User: The target is the HTH-type transcriptional regulator SinR from Megamonas.

Target sequence: MNSELDNRLIGINIAYYRKLKKYTQMELAQETNISLSYMAKIESGLVTGCVSLPVLYRISKILEVSLDKLVNKN

Starting nanobody, numbered sequentially along the chain: EVQLVESGGGLVQPGGSLTLSCAASGSISDILTMAWYRQAPGKKRELVAGIFESGSKNYADSVKGRFTISRDNAKNSVYLQMNSLRAEDTAVYYCAVRFEFPTLRAHWGQGTLVTVSS

In silico complex, binder last:
Amino acid sequence: MNSELDNRLIGINIAYYRKLKKYTQMELAQETNISLSYMAKIESGLVTGCVSLPVLYRISKILEVSLDKLVNKN
Amino acid sequence: EVQLVESGGGLVQPGGSLTLSCAASGSISDILTMAWYRQAPGKKRELVAGIFESGSKNYADSVKGRFTISRDNAKNSVYLQMNSLRAEDTAVYYCAVRFEFPTLRAHWGQGTLVTVSS
Repeated sequence: MNSELDNRLIGINIAYYRKLKKYTQMELAQETNISLSYMAKIESGLVTGCVSLPVLYRISKILEVSLDKLVNKN
Repeated sequence: EVQLVESGGGLVQPGGSLTLSCAASGSISDILTMAWYRQAPGKKRELVAGIFESGSKNYADSVKGRFTISRDNAKNSVYLQMNSLRAEDTAVYYCAVRFEFPTLRAHWGQGTLVTVSS
């Protein structure tokens, strides 16, 4: 439990920082080059496997937060 | 140093049509996404339509069925066909592009005014 990426935690963190920046899911999806439905799955923790590193990187850049903050408990 | 040149704005009557164009030039290596935003007086700038690298399209609910976005990758250009225009579509329309590097920051055009009035 403590050594693996947690899709639910990642989704919670993305939603938190997105709302702080006042982005809608549609806007974040557009700005990171992914579909709205995939963005919604990411934030809900419902992705199959794990969010890819390229996608997570783009999200971190648009939200102006480190990858560390997106993947860890804060 | 990216330059965005927007054109096609103007005055039209309700129900009319306009085509907006935006060409990117300068340091224009791989453009990741292109989009149109608009800002009406006293309102927040909002996404109108976007196109992904894949060519898939994204529309605000308020414009679905009336507006069509398209992209010409060879010309680094994006177009917005606006049909069935309404008074609430009156705004300054901005072209935005993002590059994968270094920061994904949007590069914005100067804007083109669309006025829908009888």

Reply: All structures here are computed models, and the binding outcomes are predictions drawn from them rather than measurements.

User: The first mutant is F52T/F101Y/L104I. In CDR2, F52 rests against target Q30, N33 and I34. In CDR3, F101 has no consistent partner, and L104 touches target R58, K61 and I62. Does binding go up, go down or stay flat?

Reply: Up, in the prediction, so this becomes the parent. T52 keeps target N33 and I34, I104 keeps target R58 and I62, and Y101 finds no steady partner. Binder S56 now meets target S35, while binder R98 leaves target I62. These shifts do not single out any edit as the cause.

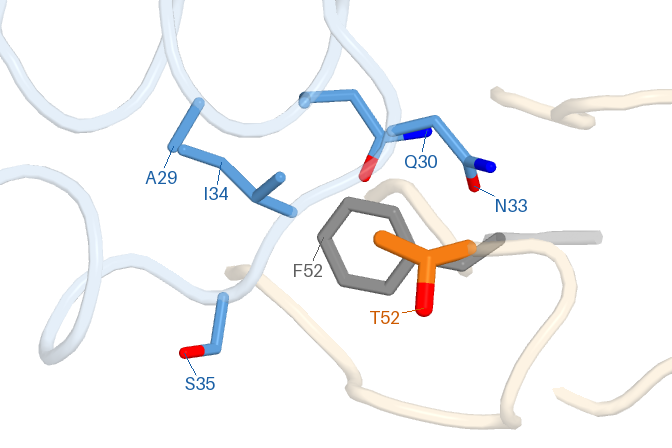
F52T beside target Q30, N33 and I34, with the old side chain gray, the new one orange and target residues blue. Throughout, dashed lines are the polar contacts of just the one model drawn; the discussion ignores those that don't recur across predictions.

User: A35 in CDR1 sits against target Q30. Is A35L a stronger or weaker binder than the parent?

Reply: A far weaker one, by prediction. The model finds no reliable way to place it on the target, probably because leucine needs more room than the space beside Q30 offers.

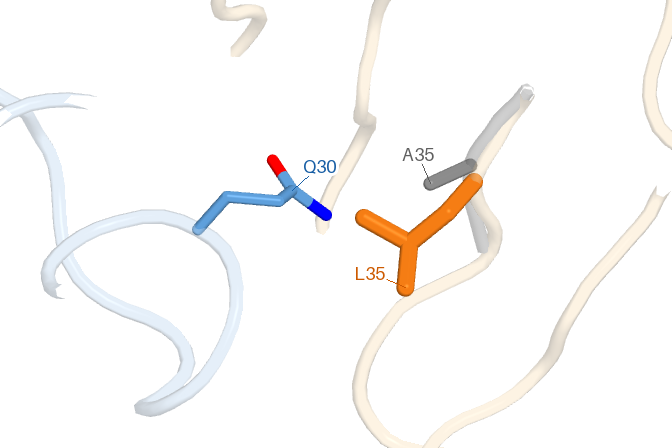
A35L laid onto the parent's pose, next to target Q30.

User: T33, also in CDR1, touches target N33. Would T33H bind less well than the parent?

Reply: Yes, it is predicted to bind less well. Histidine keeps that contact and hydrogen-bonds to the target's Q30 side chain and the backbone of Q30 and E31, but binder R98 stops packing against E31. Fitting the ring in may cost more than the new bonds return.

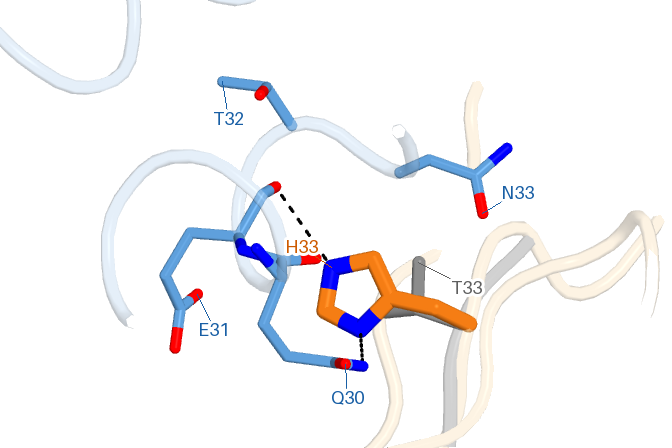
T33H with target Q30, E31, T32 and N33.

User: Binder T52 contacts target N33 and I34. What is the expected outcome of T52N?

Reply: Probably diminished binding. Asparagine holds only N33, and binder S56 loses target S35. A short polar side chain without threonine's methyl group seems a poorer match for this partly nonpolar patch.

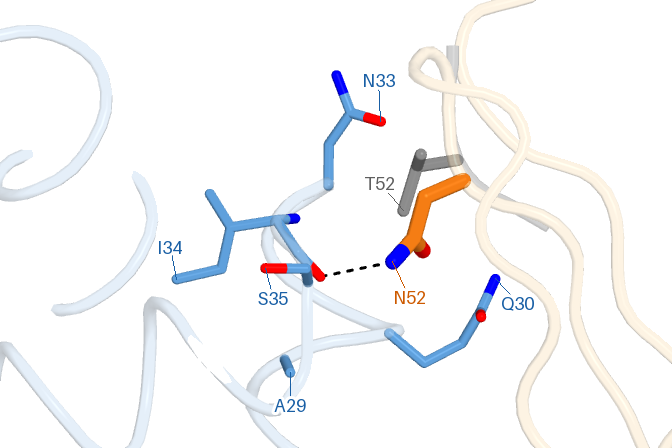
T52N near target N33, I34 and S35.

User: In the parent, T33 touches target N33, T52 touches target N33 and I34, and R98 in CDR3 forms a salt bridge with target E31. Up, down or flat for T33A/T52I/R98L?

Reply: Sharply down, according to the model, with no dependable bound arrangement. Leucine cannot pair with the charge on E31, which makes R98L a plausible culprit, although the other edits may contribute.

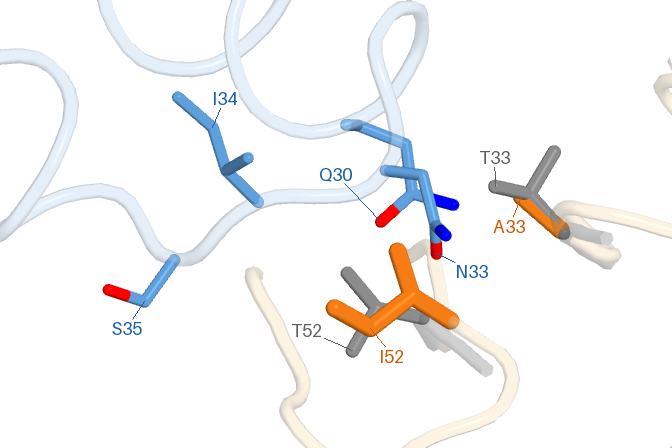
T52I and T33A laid onto the parent's pose, with target Q30, N33, I34 and S35.

User: T52L replaces the binder threonine lying against target N33 and I34. Is it stronger or weaker than the parent?

Reply: It is predicted to be stronger, and becomes the new parent. Leucine keeps both contacts and also reaches target Q30, so its longer nonpolar side chain likely covers the patch better. Elsewhere, binder K44 gains a salt bridge to target E27 and a hydrogen bond to the target's K22 backbone, while binder L32 and S56 let go of target N33 and S35.

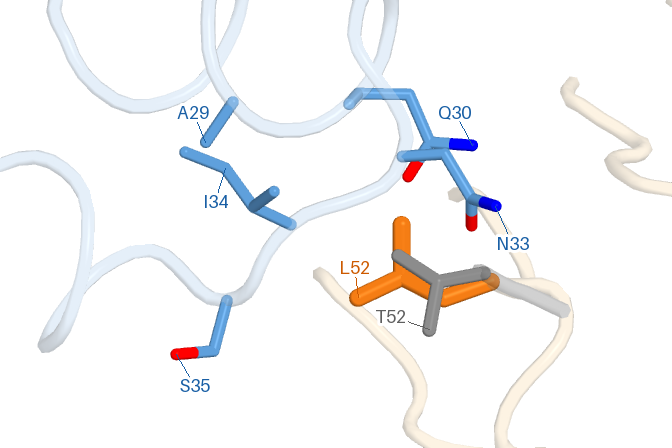
T52L against target Q30, N33 and I34.

User: L52 now spans target Q30, N33 and I34. Would L52Q bind less well?

Reply: No, it is expected to bind about as well, and the parent keeps leucine. Glutamine lies along Q30 and N33 and hydrogen-bonds to the backbone of target A29 and I34. Binder E100 gains a salt bridge to target R58 as the one from K44 to target E27 disappears. The gains may roughly offset the losses.

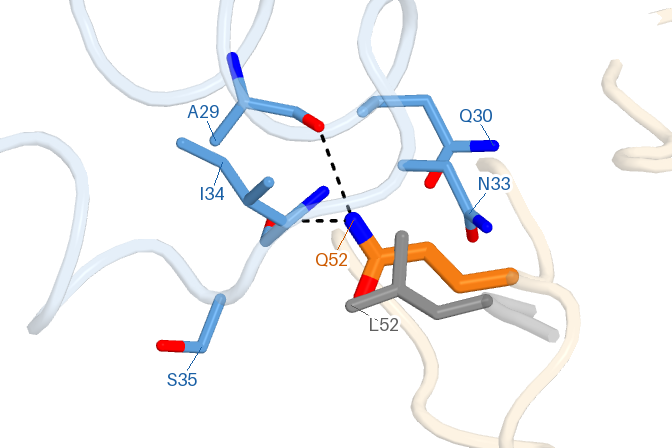
L52Q among target A29, Q30, N33 and I34.

User: T33S/A35T/I104Q changes the binder residues touching target N33, target Q30, and target R58 and K61, respectively. What outcome is expected?

Reply: Probably weaker binding. T35 adds a hydrogen bond to target Q30, but S33 only grazes target Q30 and N33, and Q104 just brushes target K61. Binder K44 also loses its salt bridge. Looser packing at binder positions 33 and 104 could explain the drop, though neither is isolated.

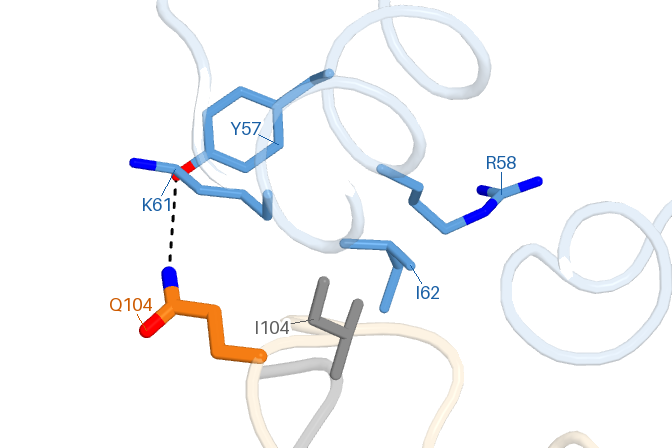
I104Q with target Y57, R58, K61 and I62.

User: G50 in CDR2 makes only glancing contact with target Q30. Does G50R send binding up or down, or leave it flat?

Reply: Predicted binding goes far down, and no convincing complex forms. Glycine has no side chain, and a long, charged arginine probably has nowhere to go against the target helix carrying Q30.

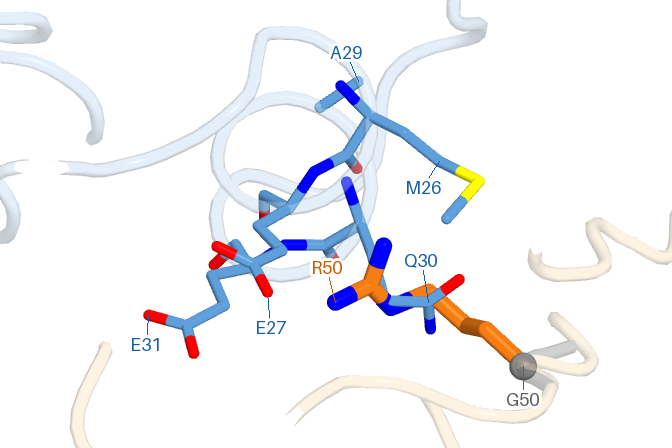
G50R laid onto the parent's pose, with target M26, E27, Q30 and E31.

User: G50N puts asparagine at that same glycine beside target Q30. Stronger or weaker than the parent?

Reply: Much weaker in the prediction, again without a trustworthy placement. Since a smaller, neutral residue also fails, the likely problem is space, or a backbone shape that needs glycine.

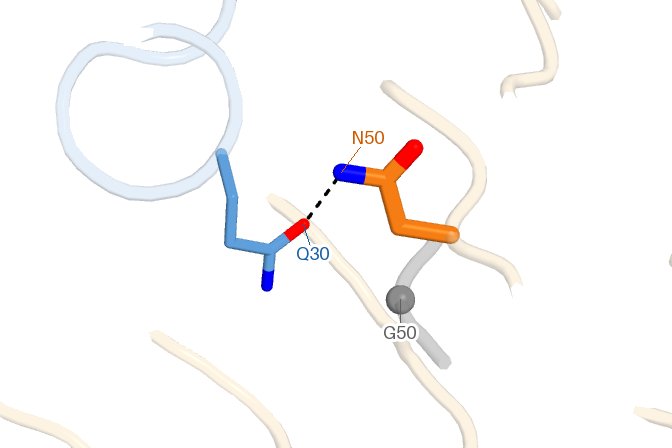
G50N next to target Q30.

User: Would L52H, replacing the leucine over target Q30, N33 and I34, bind less well than the parent?

Reply: Yes, far less well, as modelled. Histidine touches all the same residues and hydrogen-bonds to Q30. However, binder E53 loses a hydrogen bond to target N33, and binder Y101 loses the contact it has with target R58 in the parent. The rigid ring may disturb its neighbours, but the contacts do not fully explain so large a drop.

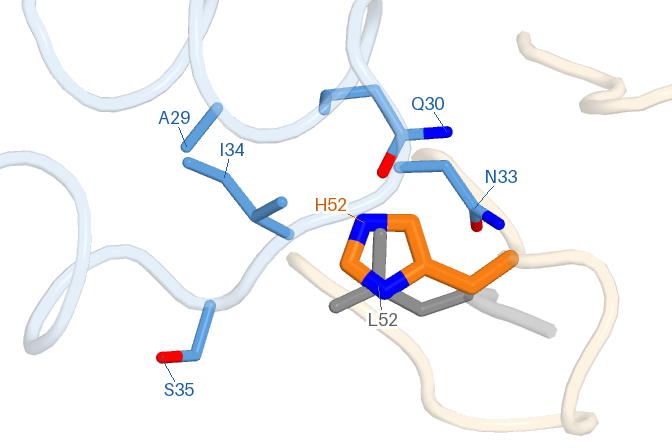
L52H beside target Q30, N33 and I34.

User: The backbone of I51 in CDR2 hydrogen-bonds to target Q30, R98 pairs with target E31, and I104 leans on target R58 and K61. What is expected of I51V/R98F/I104V?

Reply: Probably greatly diminished binding. The model cannot settle on a bound position. As in the mutant containing R98L, the positive charge facing E31 is gone, which is suggestive, but both mutants carry other edits.

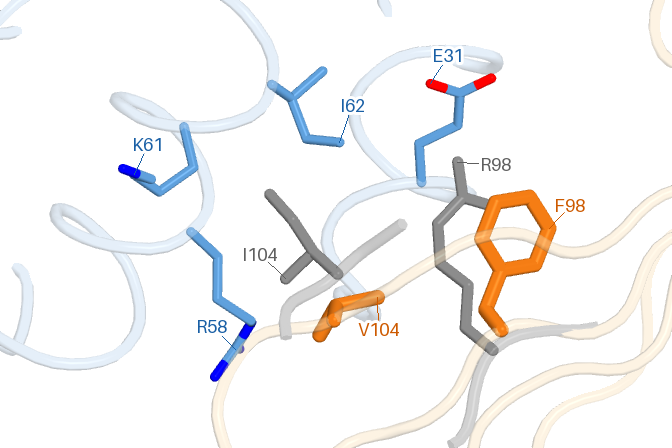
I104V and R98F laid onto the parent's pose, with target E31, R58, K61 and I62.

User: In the parent, Y101 lies against target N33 and R58. Up, down or flat for Y101G?

Reply: Flat, by prediction, so tyrosine stays. Glycine makes no lasting contact, binder L32 regains target N33, and binder K44 loses its bond to the target's K22 backbone. The ring apparently contributes little overall, despite touching the target.

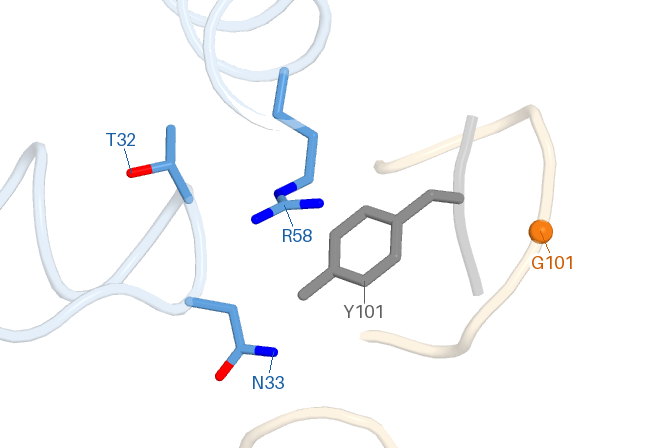
Y101G with target T32, N33 and R58.

User: I104L restores the starting residue where isoleucine touches target R58 and K61. Is that a stronger or weaker binder?

Reply: A stronger one in the model, and it is carried forward as the parent. Leucine keeps R58 and trades K61 for target T32 and N33, while binder L52 slips off target I34. Leucine branches farther from the backbone than isoleucine, which may help it fit between these parts of the target.

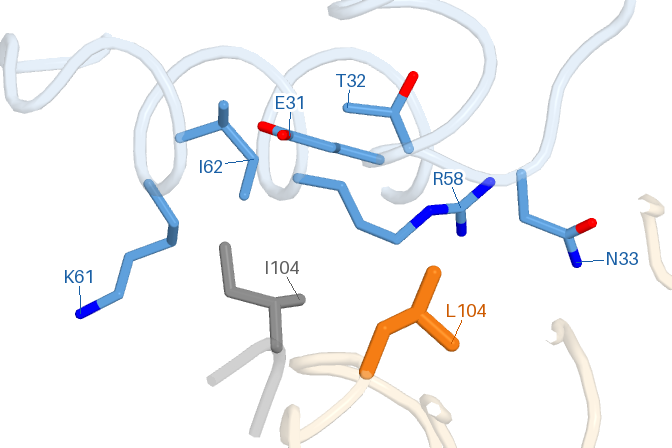
I104L among target T32, N33, R58 and K61.

User: Now T33 touches target N33, L52 covers target Q30 and N33, and L104 meets target T32, N33 and R58. Would T33G/L52R/L104I bind less well?

Reply: Yes, the prediction is much poorer, with no credible binding geometry. L104I undoes a favorable edit, glycine removes a side chain, and arginine brings bulk and charge. Together they probably disrupt the fit around target N33, though their shares are unknown.

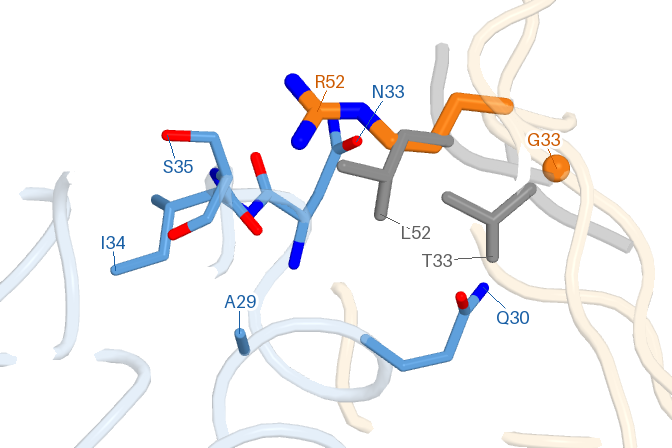
L52R and T33G laid onto the parent's pose, near target Q30, N33 and I34.

User: L52H/N58R/Y59W lies wholly in CDR2. L52 touches target Q30 and N33, binder N58 rests on target M26 and hydrogen-bonds to Q30, and Y59 skims M26. What is the expected outcome?

Reply: Probably a large loss of binding. No well-defined complex emerges. L52H alone is already very unfavorable in the previous parent, so this mutant says little about the other two edits.

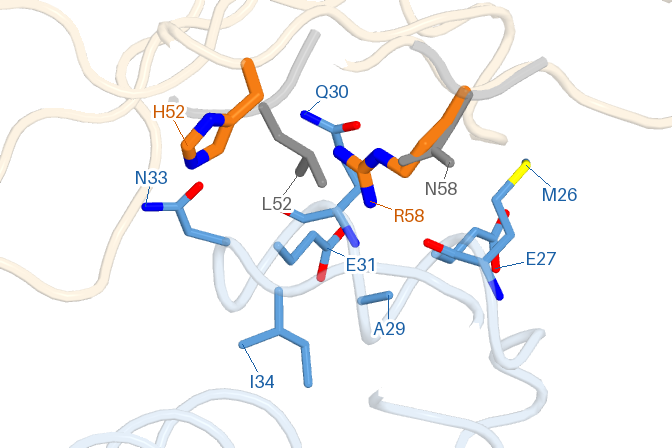
L52H and N58R laid onto the parent's pose, with target M26, Q30 and N33.

User: N58I alone changes that binder asparagine contacting target M26 and Q30. Up, down or flat?

Reply: Steeply down in the prediction, and the binder's placement becomes uncertain. Isoleucine might suit the nonpolar M26, but its side chain cannot hydrogen-bond to Q30. That bond, or asparagine's shape, seems important.

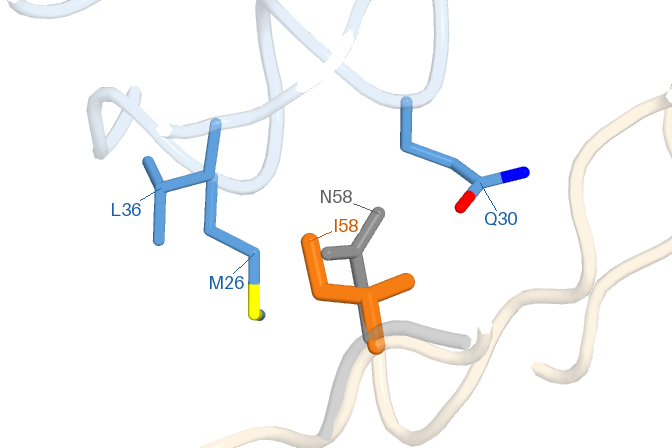
N58I laid onto the parent's pose, with target M26, Q30 and L36.

User: With L104 in the parent, L52 touches target Q30 and N33. Is L52Q stronger or weaker in this setting?

Reply: Weaker, the model predicts, so leucine stays. Glutamine again touches both residues and bonds to the backbone of target A29 and I34. Binder L32 and T103 gain contacts, and binder R98 regains a salt bridge to target E31, so the contacts do not explain the decline. An edit that is neutral in one parent can be unfavorable in another.

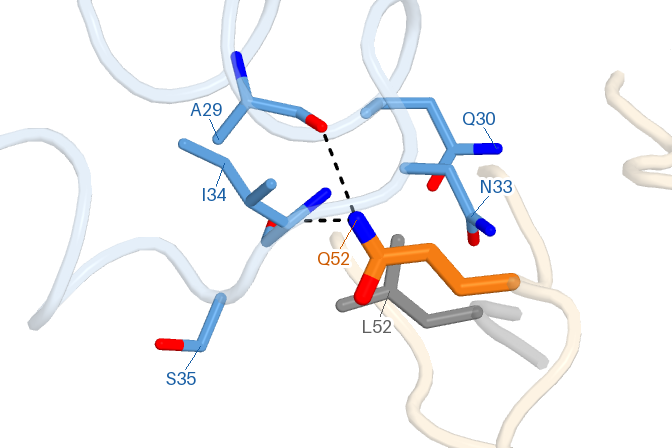
L52Q with target A29, Q30, N33 and I34.

User: Which design comes out best overall?

Reply: The best is the mutant carrying F52L/F101Y relative to the start: EVQLVESGGGLVQPGGSLTLSCAASGSISDILTMAWYRQAPGKKRELVAGILESGSKNYADSVKGRFTISRDNAKNSVYLQMNSLRAEDTAVYYCAVRFEYPTLRAHWGQGTLVTVSS

It is predicted to bind far better than the starting nanobody, with moderate confidence in the modelled interface.

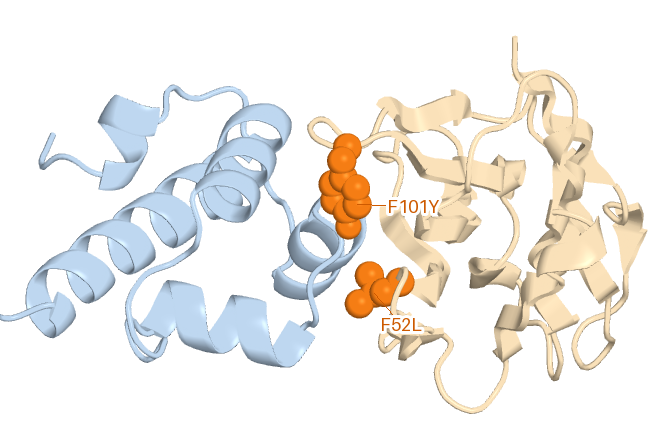
The whole final complex, with the target pale blue, the binder pale orange and side chains that differ from the start as orange spheres.

User: What does this target want from a binder?

Reply: The predictions favor a close fit around target Q30 and N33. Binder N58 and the I51 backbone hydrogen-bond to Q30, binder E53 and Y101 bond to N33, and L52 lies across both. From the framework, Y37 bonds to target E31 and L47 covers target M26, E27 and Q30, although no mutant probes those two binder residues.

On the binder, leucine is favored at 52, where threonine, asparagine and especially histidine do worse and glutamine at best ties. Leucine also beats isoleucine at 104, facing target T32, N33 and R58. The models favor keeping A35 and G50 tiny, threonine at 33 and asparagine at 58. R98 beside target E31 looks worth retaining, on the evidence of combined edits only, whereas position 101 tolerates losing its ring.

The predictions argue against crowding target Q30, against replacing binder N58 with isoleucine, and against assuming that an extra hydrogen bond makes up for a poorer fit.